Designing a Minibinder for Mediator Subunit 22

The target is Mediator of RNA polymerase II transcription subunit 22 from the plant order Lamiales, possibly just one domain of it. The binder is a helical protein of 74 residues.

Target sequence: MTSSPTPPAVAPSSESQLSSLIYDLSQNVQVAMDNMLKMINCSLLYSKFTDFHMNFTKSKDSVLQRKNQLEEEKDHFQKAAFAVLDMLNSGDIS

Starting binder: MEKMKEYIDILREQFKDKPDVVDKGIELFLDLASKPEEVQKELEKLSEEDLVYVLSVFPGLHEALLEDYAEANA

In silico complex, binder last:
């Protein structure tokens, strides 16, 4: 762990600058969302927002799940192909 | 490659009924870092219904940015 002062002589600390930018942006996002929530007074629209966020999360998880399923299908196909090749290689079929 | 592009694609598909509002929300999110007061003025012009869409866009893009940042620093 190095807590010593960062020497930004050659390359400016882009991690430090980016970290500060991300922190500021996160605060601005929080303020903006709080302000938008104050401008929405209908409980039905709050429910709609909750549903939208849940649907976004589900879509995100579905994309990840589909990628994992395709990878598993590829692995299963490769295993089956190798098993057939092993059978052919060890027992010649004439 | 970037979570930001992937999550924008998800949001555009989810909200294809309101593409102009989604694009406005993305624009406003990108402006938050440099022009937070102008973003607030623009948000005040939106209807309550349109604000629901922008409310859904902001946390999605924020999450994408945080995930991209975390991967860059892992």

The site runs from the target's Leu18 to Lys67, along helices interrupted by a short loop at Asn41 and Cys42. Every structure and binding outcome here is computed, and none is measured. Each round makes one change to the template, meaning the best design so far, and is judged against it.

I'm tempted to drop the variant with phenylalanine in place of the binder's His62. Would that mean missing a better binder? No, predicted binding declines sharply. Histidine, in the binder's fourth helix, hydrogen-bonds to the target's Ser26 and touches Val29. Phenylalanine cannot make that bond, which may be why the variant finds no reliable fit.

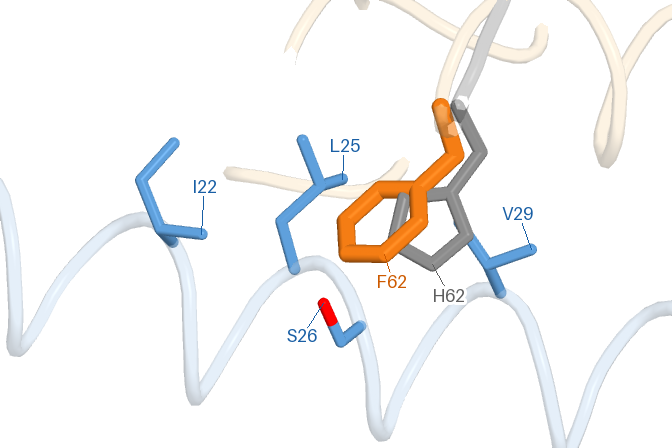
Phenylalanine (orange) in place of His62 (gray), overlaid on the template's pose near target Ser26 and Val29 (blue). Dashes in these pictures mark polar contacts in a single prediction; the discussion ignores those that don't recur across predictions.

Suppose someone says that lysine in place of the binder's Leu55 would impair recognition of the target. True? True, modelled recognition suffers badly. This fourth-helix leucine nestles among the target's Met33, Met36, Leu37 and Phe49. Lysine yields no trustworthy complex, probably because burying a charge among oily side chains is costly.

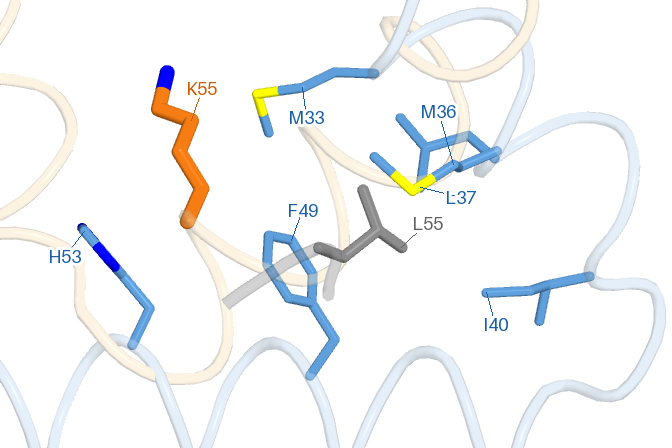
Lysine in place of Leu55, overlaid near target Met33, Met36, Leu37 and Phe49.

True or false: serine in place of the binder's Leu32 would boost affinity? False, predicted affinity plunges. From the second helix, leucine covers the target's Asn28, Val29 and Ala32, while its backbone hydrogen-bonds to Asn28. Serine has the same backbone, so its failure to dock convincingly points to the missing hydrophobic side chain.

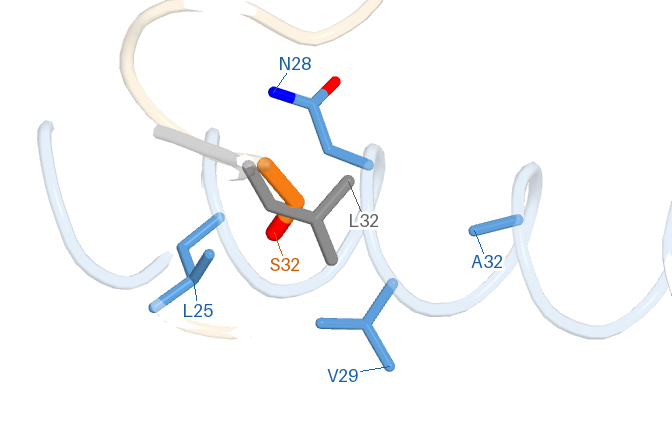
Serine in place of Leu32, overlaid near target Asn28, Val29 and Ala32.

Would you call leucine in place of the binder's Tyr69 a gain or a loss for binding? Seemingly a loss, by the prediction. Near the end of the fourth helix, tyrosine lies across the target's Leu18, Ser19 and Ile22. Leucine's complex is uncertain, and its shorter side chain may cover too little of this patch.

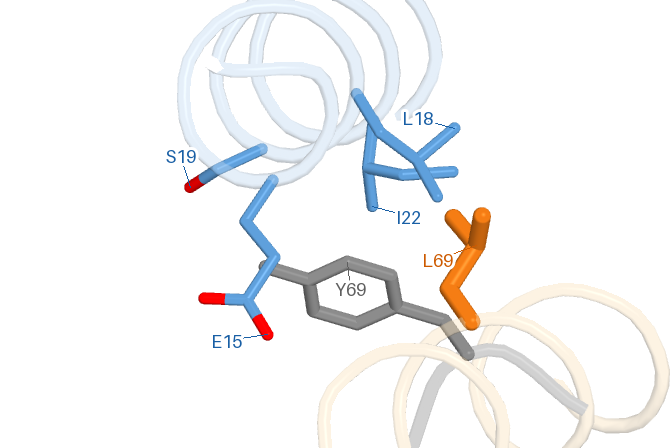
Leucine in place of Tyr69, overlaid near target Leu18, Ser19 and Ile22.

If I set aside glutamate in place of the binder's Tyr7, would I miss a better binder? No, computed binding falls steeply. This first-helix tyrosine rests against the target's Phe56 and Lys60. Glutamate might in principle pair with the lysine, but no dependable arrangement emerges. A carboxylate is presumably a poor substitute for a ring beside Phe56.

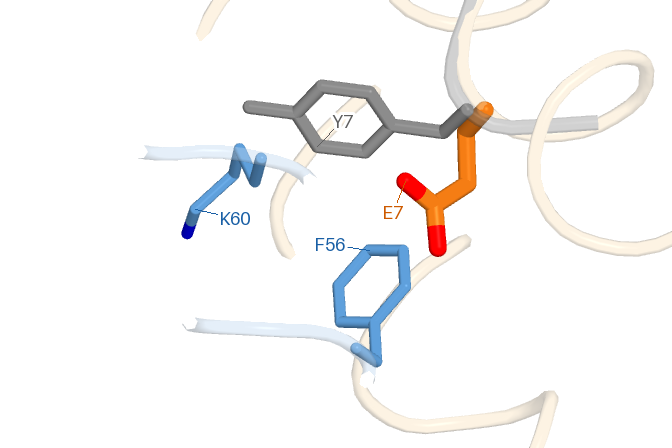
Glutamate in place of Tyr7, overlaid near target Phe56 and Lys60.

Is it true that tryptophan in place of the binder's Phe15 would impair recognition? It is, and the predicted damage is large. Phenylalanine, in the first helix, meets the target's Phe52. Tryptophan is also aromatic but leaves the binding geometry unresolved, suggesting that there is no room for its larger ring system.

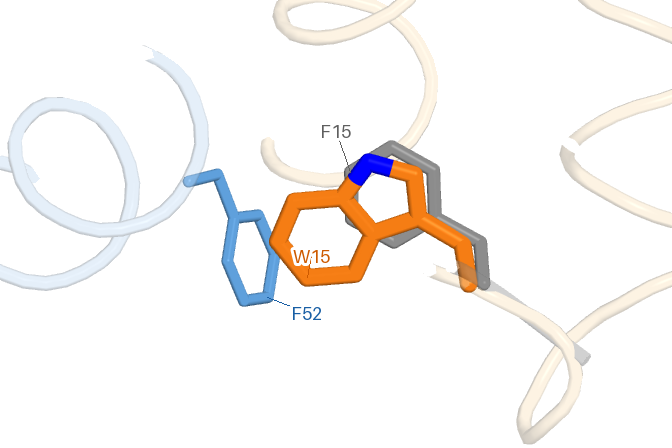
Tryptophan in place of Phe15, overlaid near target Phe52.

True or false: leucine in place of the binder's Phe58 would raise affinity? False, expected affinity drops a long way. The fourth-helix ring spreads over the target's Ala32, Met33 and Met36. Leucine produces no convincing complex, so being hydrophobic appears insufficient here. A broad, flat face probably suits the two flexible methionines better.

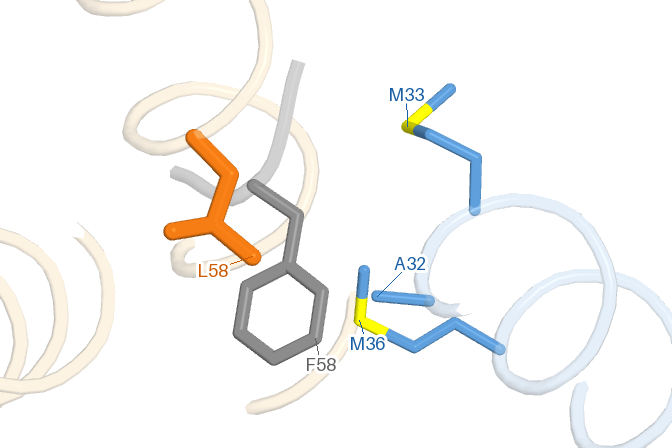
Leucine in place of Phe58, with target Ala32, Met33 and Met36.

In your view, is tryptophan in place of the binder's Tyr7 a gain or a loss? A loss in the prediction, though milder than with glutamate. Tyrosine's fit against the target's Phe56 and Lys60 again gives way to an uncertain pose. Keeping an aromatic face may soften the blow, but tryptophan's size or shape seems mismatched.

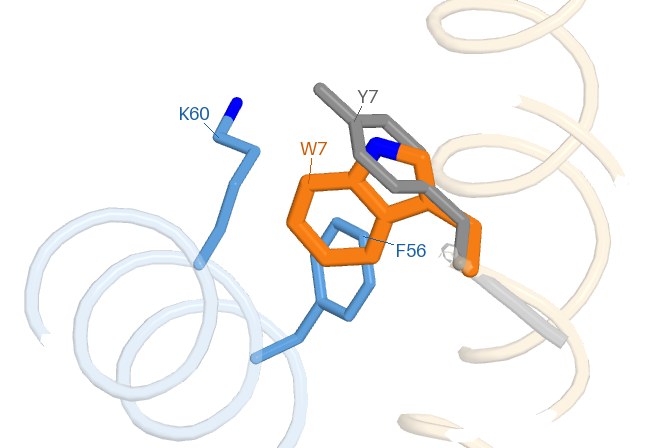
Tryptophan in place of Tyr7, overlaid near target Phe56 and Lys60.

I'm inclined to skip leucine in place of the binder's Phe15. Would I be passing up a better binder? Yes, it is predicted to bind better, and it becomes the template. Leucine touches the target's Phe52 just as phenylalanine does. Elsewhere, binder Tyr53 gains packing and a hydrogen bond with target Lys48, while binder Gln14 loses touch with target Phe56. Taken with the tryptophan result, this suggests that a smaller hydrophobic side chain lets the surfaces settle together more easily.

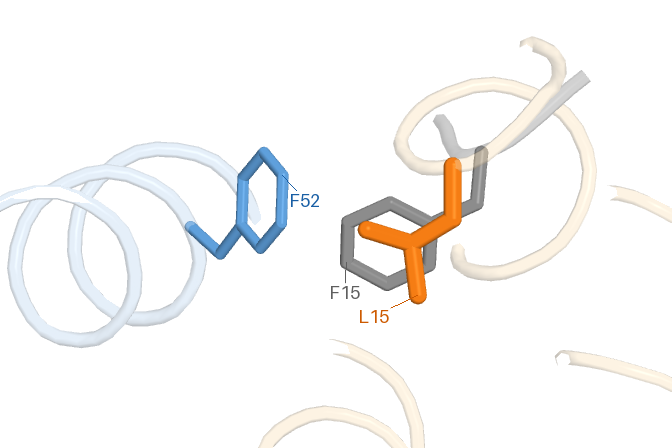
Leucine in place of Phe15, with target Phe52.

Consider the claim that glutamate in place of the binder's Leu55 would impair recognition. Does it hold? It does, modelled recognition is far poorer. Leucine's snug position among the target's Met33, Met36, Leu37 and Phe49 is replaced by no credible fit. Both signs of charge now fare badly here, so the pocket apparently needs a nonpolar occupant.

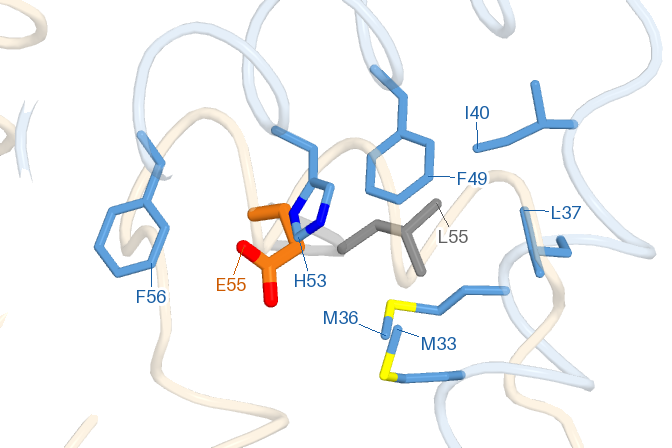
Glutamate in place of Leu55, overlaid near target Met33, Met36, Leu37 and Phe49.

True or false: lysine in place of the binder's Leu51 would boost affinity? False, predicted affinity is much lower. One helical turn before Leu55, this leucine presses on the target's Met36, Met39 and Ile40. Lysine cannot be docked with any certainty, likely because none of these residues can compensate for its charge.

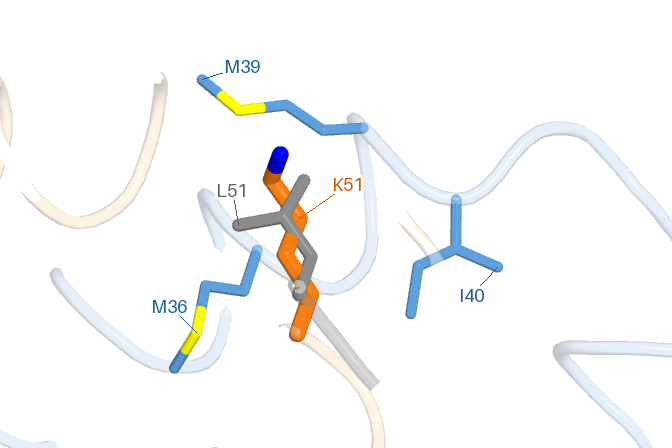
Lysine in place of Leu51, with target Met36, Met39 and Ile40.

Does isoleucine in place of the binder's Tyr7 strike you as a gain or a loss? It comes out as a heavy predicted loss. Isoleucine is hydrophobic, yet gives no reliable counterpart to tyrosine's contacts with the target's Phe56 and Lys60. With glutamate and tryptophan also falling short, the position seems to want a ring of about tyrosine's size.

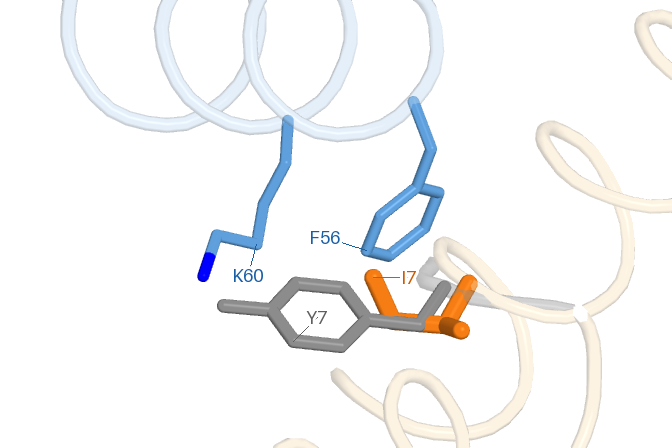
Isoleucine in place of Tyr7, with target Phe56 and Lys60.

I'm tempted to leave out arginine in place of the binder's Glu48. Would that cost me a better binder? Yes, computed binding improves, and this change joins Leu15 in the template. Early in the fourth helix, glutamate touches the target's Ile40 and Leu45 and hydrogen-bonds to the backbone of Asn41. Arginine instead lies against Met39 and Ile40 and bonds to the backbone of Ile40. A target helix ends here, and its exposed carbonyls plausibly suit a positive hydrogen-bond donor. Binder Gln14, Leu55 and Tyr69 also pick up contacts with target Phe56, Ile40 and Ser19, respectively, although binder Tyr53 lets go of target Lys48.

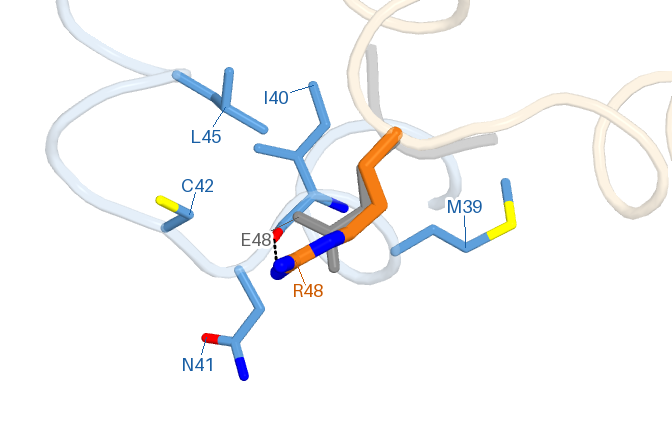
Arginine in place of Glu48, with target Met39, Ile40, Asn41 and Leu45.

Someone claims that alanine in place of the binder's Pro59 would impair recognition. True? Not true, recognition is predicted to improve, and the template takes on this change too. Proline touches the target's Met33, whereas alanine touches Phe49. Binder Ser56 also reaches Phe49, binder Glu44 meets target Met39, and binder Glu49 forms a salt bridge with target Lys48, while the contact between binder Leu55 and target Ile40 lapses. Alanine restores a backbone hydrogen-bond donor, which may help the fourth helix seat itself.

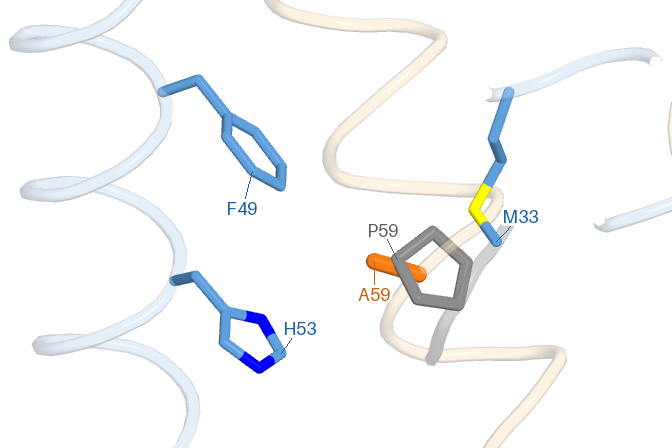
Alanine in place of Pro59, with target Met33 and Phe49.

True or false: aspartate in place of the binder's His62 would increase affinity? False, predicted affinity stays about level, so histidine remains. In this template, histidine hydrogen-bonds to the target's Ser26 and touches Val29 and Gln30. Aspartate keeps the Ser26 bond and Val29 contact and also bonds to Gln30. Binder Phe58 and Leu66 add contacts with target Val29 and Ser26, respectively, without a net benefit. Set beside phenylalanine's result, this suggests that hydrogen bonding matters more here than a ring.

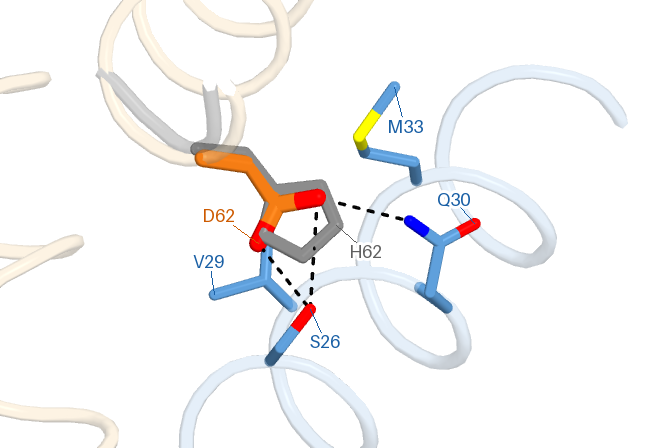
Aspartate in place of His62, with target Ser26, Val29 and Gln30.

Would you judge tyrosine in place of the binder's Glu63 a gain or a loss? The modelled result is a loss. This fourth-helix glutamate hydrogen-bonds to the target's His53 and forms a salt bridge with Lys60. Tyrosine merely leans against both, probably a poor exchange. Binder Lys3 also comes close to the like-charged target Lys67, and binder Glu44 parts from target Met39.

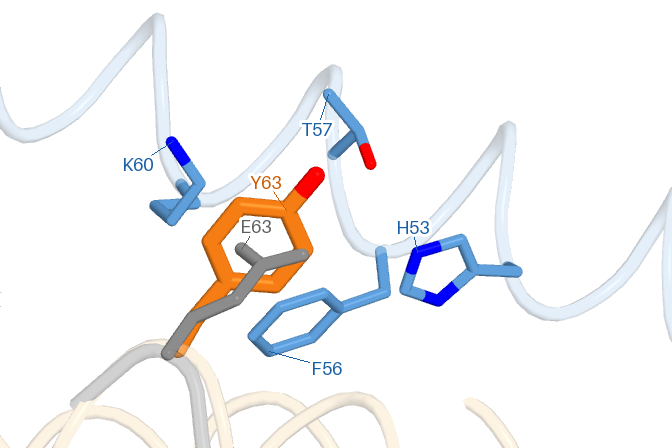
Tyrosine in place of Glu63, with target His53 and Lys60.

If I drop phenylalanine in place of the binder's Ile10, do I miss a better binder? No, expected binding declines severely. This first-helix isoleucine tucks among the target's Phe56, Ser59, Lys60 and Val63. Phenylalanine gives no settled complex, perhaps because its rigid ring crowds a space that isoleucine already fills.

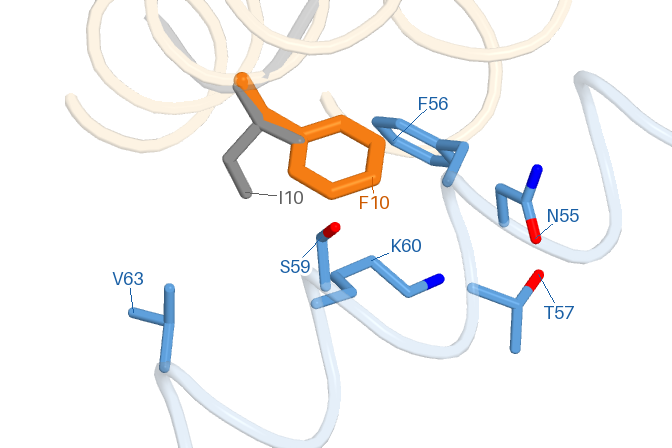
Phenylalanine in place of Ile10, overlaid near target Phe56, Ser59, Lys60 and Val63.

The best design overall carries leucine in place of Phe15, arginine in place of Glu48 and alanine in place of Pro59. It is predicted to bind far better than the starting design, with a confidently modelled interface.

Final binder: MEKMKEYIDILREQLKDKPDVVDKGIELFLDLASKPEEVQKELEKLSREDLVYVLSVFAGLHEALLEDYAEANA

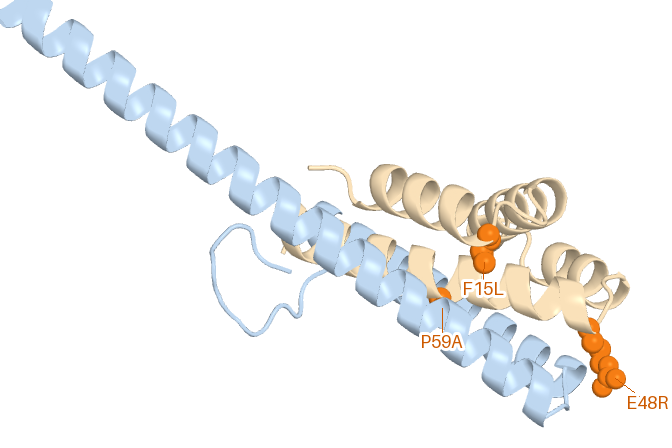
The final complex, with the target pale blue, the binder pale orange and the side chains that differ from the start as orange spheres.

The predictions favor a hydrophobic center, with the binder's Leu51, Leu55 and Phe58 covering the target's methionine-rich stretch from Ala32 to Ile40. Around it they favor closely matched shapes: binder Leu32 against target Val29, Tyr69 against Leu18 and Ile22, Tyr7 and Ile10 against Phe56, Leu15 against Phe52, and Ala59 against Phe49.

At the polar positions, they favor arginine at binder position 48 for the target's Ile40 backbone, histidine or aspartate at 62 for Ser26, and glutamate at 63 for His53 and Lys60. They argue against charges at binder positions 7, 51 and 55, extra bulk at 7, 10 and 15, smaller side chains at 7, 32, 58 and 69, and trading the polar bonds at 62 and 63 for aromatic packing alone.